User: What is the target, and where does the binder sit?

Reply: It is archease from Chloroflexota, possibly just one domain of the protein. The site spans a helical surface and neighbouring strands and loops.

User: Here is the target sequence: MRDFEIIEHTADAGIIAYGAGLEEAFANAARAMFSLMADLGSVREEVCCDIQAEAPDREGLLVAWLSELLYVFEVEGTLFSRFEITHLDDTTIKAKAYGEPLDPGRHSLTSGIKAVTYHMLKIEESDGCRVQVIFDA

And the starting binder: GLSEEERERRREQLEQKRVRAVRYFGGQFELQDEEMEEANAEPDEEERERLQERTRVQRAEKEEKFEAVSAEIERELRELDQ

Predicted structure:
Amino acid sequence: MRDFEIIEHTADAGIIAYGAGLEEAFANAARAMFSLMADLGSVREEVCCDIQAEAPDREGLLVAWLSELLYVFEVEGTLFSRFEITHLDDTTIKAKAYGEPLDPGRHSLTSGIKAVTYHMLKIEESDGCRVQVIFDA
Amino acid sequence: GLSEEERERRREQLEQKRVRAVRYFGGQFELQDEEMEEANAEPDEEERERLQERTRVQRAEKEEKFEAVSAEIERELRELDQ
Repeated sequence: MRDFEIIEHTADAGIIAYGAGLEEAFANAARAMFSLMADLGSVREEVCCDIQAEAPDREGLLVAWLSELLYVFEVEGTLFSRFEITHLDDTTIKAKAYGEPLDPGRHSLTSGIKAVTYHMLKIEESDGCRVQVIFDA
Repeated sequence: GLSEEERERRREQLEQKRVRAVRYFGGQFELQDEEMEEANAEPDEEERERLQERTRVQRAEKEEKFEAVSAEIERELRELDQ
């Protein structure tokens, strides 16, 4: 089973991420989001950041999770390539994100993501887990 | 403490972070303006109110975070300038 796939919708980009459980699907959604912005093979796992987010429901939590990672990338300047979910319930996620500070000399950014959106957001748990997210680019 | 070279490098990092923060949060606010317009256009009253409230809550959270980040950057810059 693929970890994720990239989808196009109008002028925006999106992803569908898979997992045996929601933890894996959320981690793969994060990896998919970063794959849209950089070649993940160029990212060294030199630092580990603790990431957490909260929301009143699962849809909001997925958005909050990806949005917090995007914030750390865009504002703090850390590029991530691997994610380890350490806690996930209906309203809270805690994770470790592995990567390194953005290095313009080594990292080639391929496209930008302005925001994580609720457009066509979907979380399905019928036979494994599947999440769909559209980004504003 | 820090050498003069280290101070200048840190100052540049903080100034770049300030620029990135303004750009990032500006983009978030633009999206939220668009989401509110879409919410306002929703014909079903119950769904319209849900979307409006979600957008308002998210906007407030982003504004608070932007203010906190900006204040921290300014504090660190002040400490470097002594």

How do they meet?

Reply: The binder's first helix runs past target Leu70, Tyr71, Glu74 and Val75 toward Lys114 and Thr117. Its second helix meets target Glu68, Tyr71 and Tyr118. All structures and effects on binding here are computed predictions, not measurements.

User: How does the trial of p.Tyr24Ala/p.Gln28Thr fare?

Reply: It ranks far lower than the start. In the binder's first helix, Tyr24 lies against target Leu70, Tyr71, Glu74 and Val75, while Gln28 hydrogen-bonds to the target's Lys114 backbone. The edited binder cannot be placed reliably. Losing the ring is a plausible cause, though neither edit is isolated.

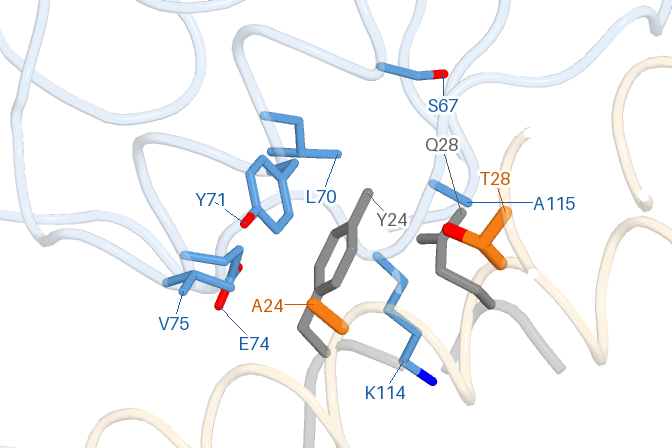
Binder p.Tyr24Ala/p.Gln28Thr near target Tyr71 and Lys114, with old side chains gray, new ones orange and target residues blue. Only one of the repeated predictions is pictured each time, with dashes for its possible hydrogen bonds; the text goes by what most predictions agree on, which may be fewer bonds.

User: What about p.Lys17His/p.Arg20His?

Reply: That ranks lower. Both first-helix histidines touch the target, but Lys17's salt bridge to target Glu76 disappears, as do Arg20's hydrogen bonds to the target backbone at Glu74 and Val75. Histidine probably lacks the reach and charge to replace them.

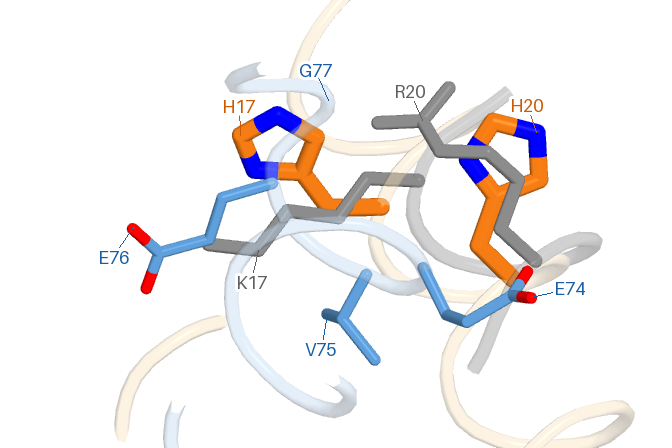
Binder p.Lys17His/p.Arg20His beside target Glu74, Val75 and Glu76.

User: And p.Ala21Tyr/p.Tyr24Ile?

Reply: The pair ranks far lower, with no dependable binding arrangement. Ala21, on the first helix, only grazes target Val75. Tyrosine might crowd that spot, or branched isoleucine might substitute poorly for the flat ring at 24.

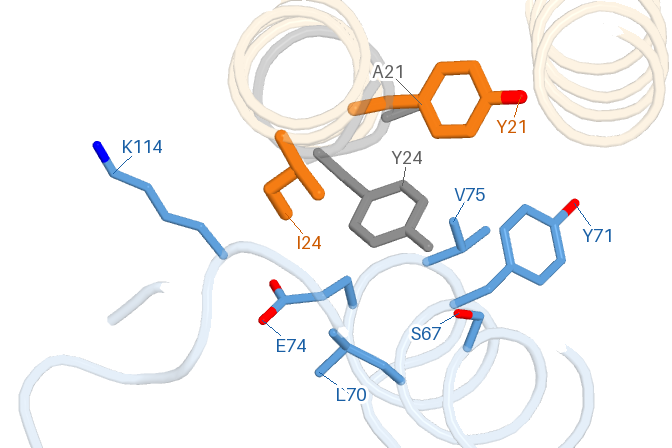
Binder p.Ala21Tyr/p.Tyr24Ile near target Tyr71 and Val75.

User: What does p.Gln58Glu do?

Reply: It ranks higher and becomes the running best. At this second-helix position, both side chains rest against and hydrogen-bond to Tyr118 in a target loop, so the contacts don't explain the gain. A charged carboxylate may accept that bond more strongly.

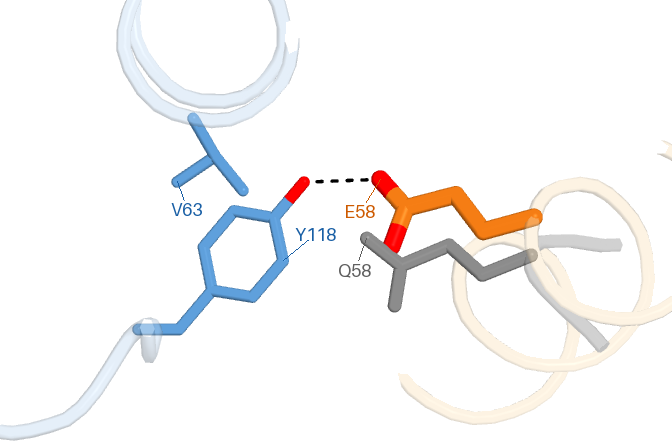
Binder p.Gln58Glu with target Val63 and Tyr118.

User: Building on that, how does p.Lys17Met/p.Val69Leu do?

Reply: It ranks lower. Leucine preserves the second helix's contact with target Tyr71, but Met17 only brushes target Val75 and cannot form the salt bridge to Glu76. That lost charge pair is the likelier cause.

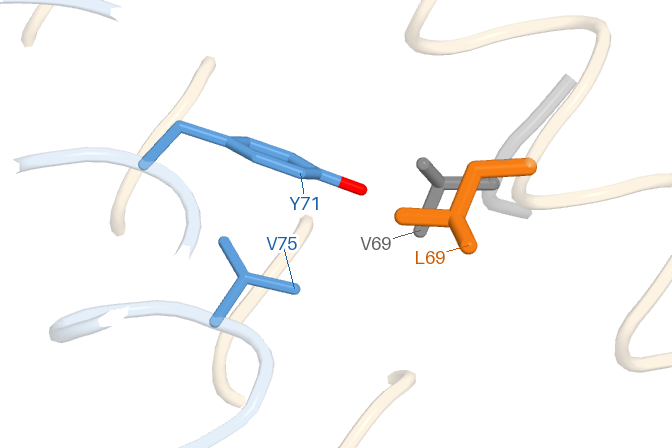
Binder p.Val69Leu beside target Tyr71 and Val75.

User: What happens with p.Arg54Gln/p.Glu58Lys?

Reply: The design ranks far lower. In the running best, second-helix Arg54 pairs with target Glu59 and leans on Tyr118. Gln54 does neither, Lys58 hardly reaches that tyrosine, and binder Leu31 loses target Thr117. Together the edits seem to loosen the hold on this loop.

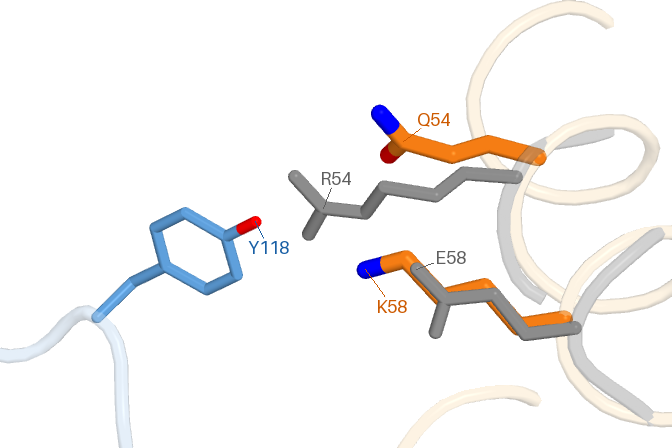
Binder p.Arg54Gln/p.Glu58Lys near target Tyr118, with the old binder overlaid on the new pose.

User: How about p.Glu35Tyr/p.Glu58Ser?

Reply: This ranks lower. First-helix Glu35 skims target Tyr118, whereas Tyr35 lies against it and hydrogen-bonds to its backbone. However, Ser58 makes no lasting contact, perhaps being too short, and binder Leu31 again loses target Thr117.

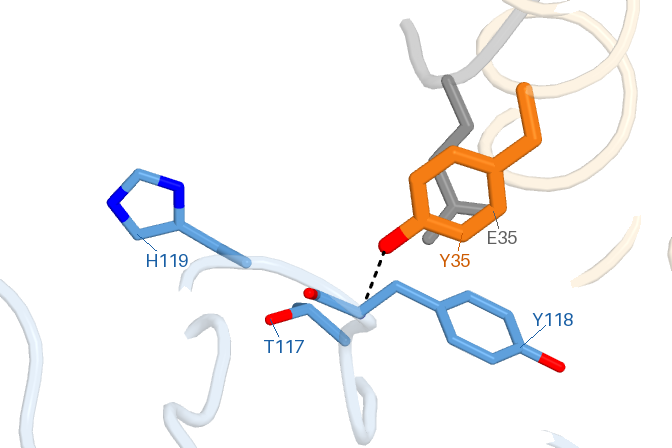
Binder p.Glu35Tyr with target Thr117, Tyr118 and His119.

User: And p.Glu30Trp/p.Glu58Met?

Reply: It ranks about level, so the running best stands. First-helix Trp30 loses glutamate's faint touch on target Lys114. Met58 leaves target Tyr118 for Pro56, Gly60, Val63 and Ala64. Among other shifts, binder Arg50 gains a salt bridge to target Asp57, and binder Gln28 loses its hydrogen bond. The gains may offset the losses.

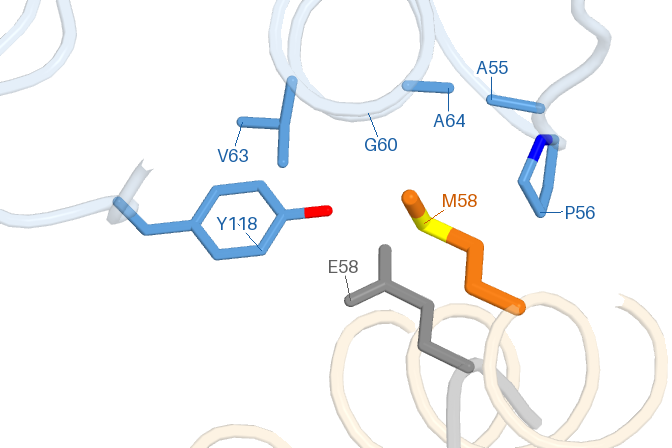
Binder p.Glu58Met among target Pro56, Gly60, Val63 and Ala64.

User: What does p.Glu35Tyr do alone?

Reply: The ranking is essentially unchanged, and the edit is not kept. Tyr35 gains contact with target Thr117 and Tyr118, including the backbone hydrogen bond, while binder Leu31 loses Thr117. This points to Ser58 as the liability in the earlier pair.

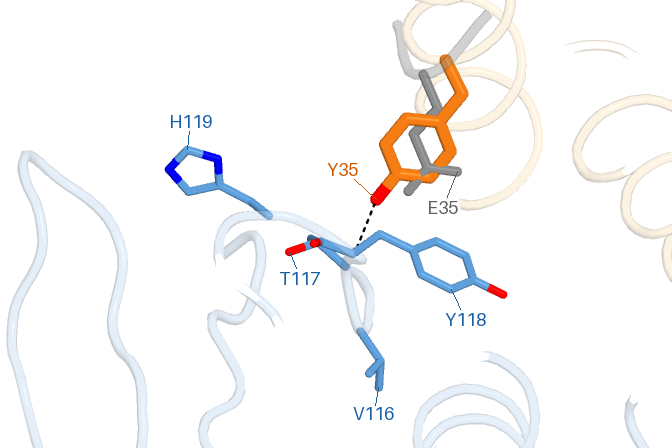
Binder p.Glu35Tyr near target Val116, Thr117 and Tyr118.

User: Where does p.Glu35Ser/p.Arg54Glu land?

Reply: Far lower. Ser35 has no stable contact, and Glu54 merely grazes target Pro56, giving up Glu59 and Tyr118. Binder Gln28, Leu31 and Glu58 also lose interactions, despite new salt bridges elsewhere. Repulsion between Glu54 and target Glu59 may contribute.

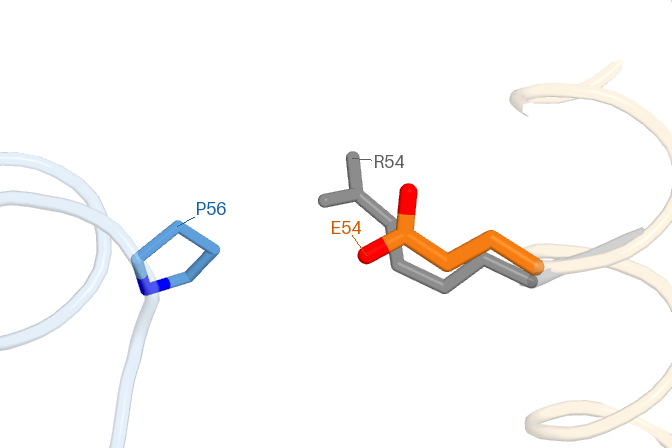
Binder p.Arg54Glu near target Pro56, with the old binder overlaid on the new pose.

User: What about p.Gln28Met?

Reply: It ranks about the same and is left behind. Methionine loses the hydrogen bond to the target's Lys114 backbone and finds no replacement. That bond seems dispensable, which casts suspicion on Ala24 in the first trial.

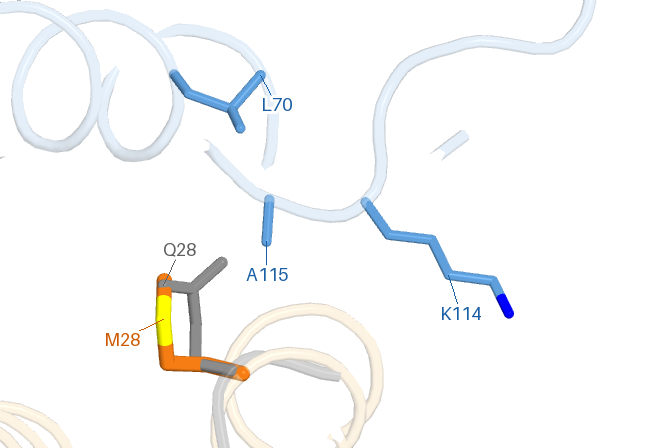
Binder p.Gln28Met beside target Leu70, Lys114 and Ala115.

User: And p.Phe25Ile/p.Lys62Pro?

Reply: That pair ranks far lower. First-helix Phe25 rests on target Tyr71, but isoleucine does not, and binder Val69 loses that ring too. Pro62 gives up lysine's marginal contact with target Ser67 and may distort the second helix. Either edit could be responsible.

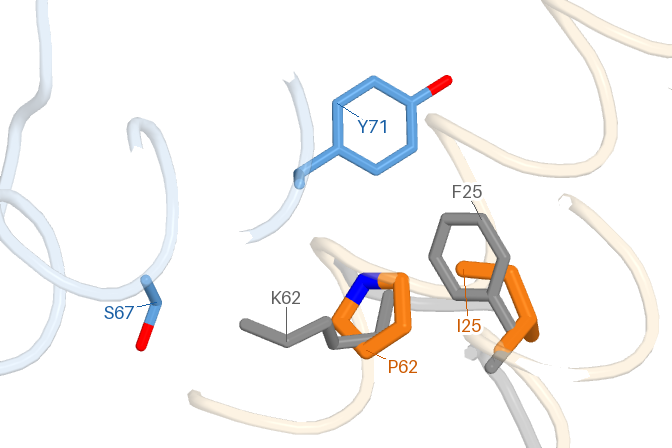
Binder p.Phe25Ile/p.Lys62Pro with target Ser67 and Tyr71.

User: How does p.Tyr24Arg/p.Glu58Lys compare?

Reply: It ranks far lower, and its placement is too uncertain to assign contacts. Arginine puts a charge where the ring meets target Leu70 and Val75, while lysine reverses the charge beside target Tyr118. Both could be unfavorable.

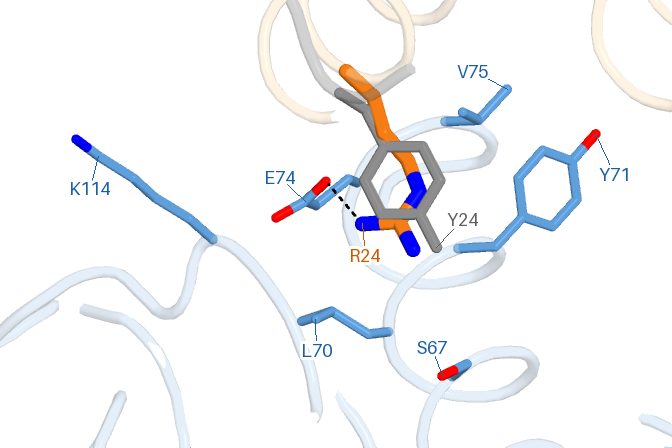
Binder p.Tyr24Arg near target Leu70, Tyr71 and Val75.

User: What comes of p.Tyr24Phe/p.Val57Arg?

Reply: It ranks higher, and both edits join the running best. Phe24 loses tyrosine's hydrogen bond to the target's Ser67 backbone but still nestles against Leu70, Tyr71, Glu74 and Val75, suggesting the ring matters more than the hydroxyl. On the second helix, the longer Arg57 reaches target Pro56, which valine misses. Neither edit can take sole credit.

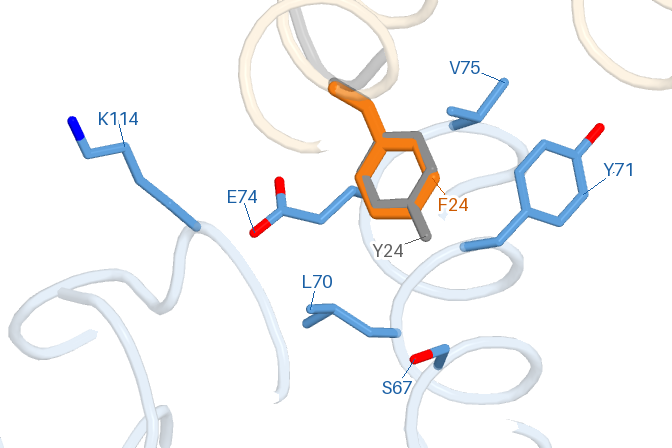
Binder p.Tyr24Phe among target Ser67, Leu70, Tyr71 and Val75.

User: From there, what does p.Glu34Arg do?

Reply: Its rank is about the same, so Glu34 stays. This first-helix edit turns a like-charge encounter with target Asp136 into a salt bridge. The contacts don't explain why no benefit follows.

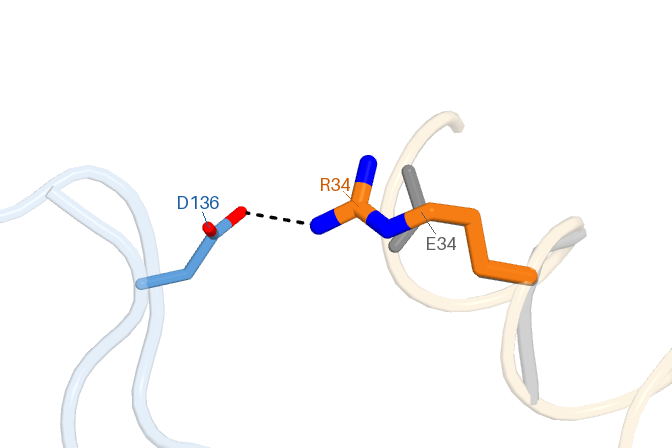
Binder p.Glu34Arg beside target Asp136.

User: And p.Leu31Arg?

Reply: It ranks roughly level and is not adopted. First-helix Leu31 lies against target Ala115 and Thr117; arginine keeps both and adds Asp136. Its hydrocarbon stem may stand in for leucine.

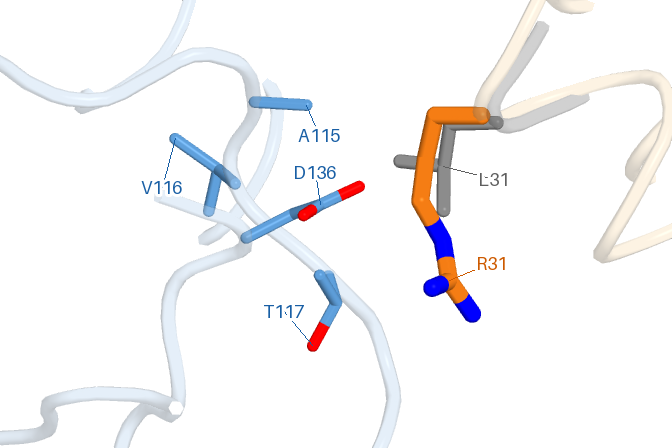
Binder p.Leu31Arg with target Ala115, Thr117 and Asp136.

User: How about p.Glu58Asp?

Reply: The ranking holds steady, and Glu58 remains. The shorter aspartate no longer rests against target Tyr118 but keeps the hydrogen bond, which appears sufficient for an acidic residue here.

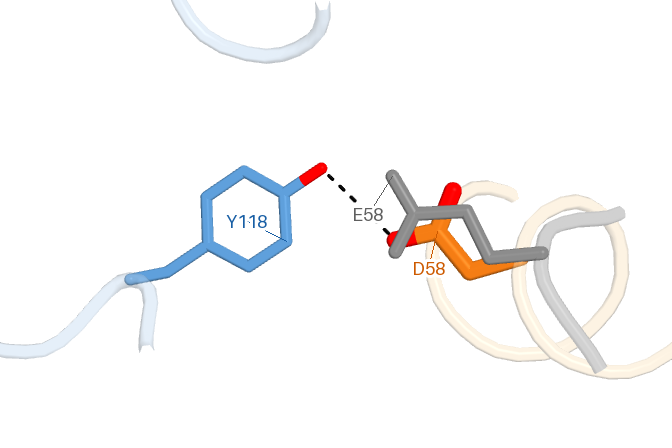
Binder p.Glu58Asp beside target Tyr118.

User: What happens with p.Leu31Met?

Reply: It ranks about equal, leaving Leu31 in place. Methionine covers the same target residues, Ala115 and Thr117, as might be expected of a similarly sized nonpolar side chain.

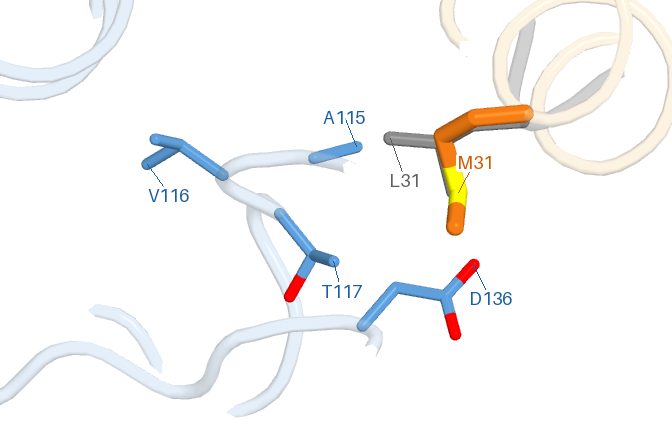
Binder p.Leu31Met near target Ala115 and Thr117.

User: Which design is best overall?

Reply: The one carrying p.Tyr24Phe/p.Val57Arg/p.Gln58Glu, which ranks far higher than the start and has a confidently predicted interface. Its sequence is: GLSEEERERRREQLEQKRVRAVRFFGGQFELQDEEMEEANAEPDEEERERLQERTRRERAEKEEKFEAVSAEIERELRELDQ

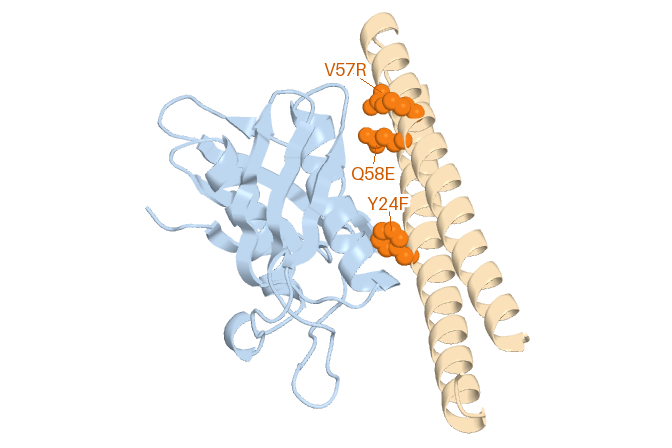
The final complex, with the target pale blue, the binder pale orange and side chains that differ from the start as orange spheres.

User: So what does this target want from a binder?

Reply: The predictions favor a hold on two patches. At the target helix bearing Tyr71 and Val75, they favor an aromatic ring at binder position 24, supported by Phe25 and Val69. Long, positive binder residues border it: Lys17 pairs with target Glu76, Arg20 bonds to the backbone, and the untested Lys65 pairs with target Glu68.

Around target Tyr118 and Pro56, they favor binder Arg54, possibly Arg57, and an acidic residue at 58, where glutamate is the only gain shown by a single edit. Methionine there may offer a nonpolar alternative. Binder positions 28, 31, 34 and 35 tolerate the single edits tried, but extra contacts in that stretch bring no predicted gain.

The predictions disfavor designs that remove the rings at binder 24 or 25, strip positive charge from 17, 20 or 54, put lysine or serine at 58, or place proline within the second helix. These warnings come from paired edits, so each residue's share remains an inference.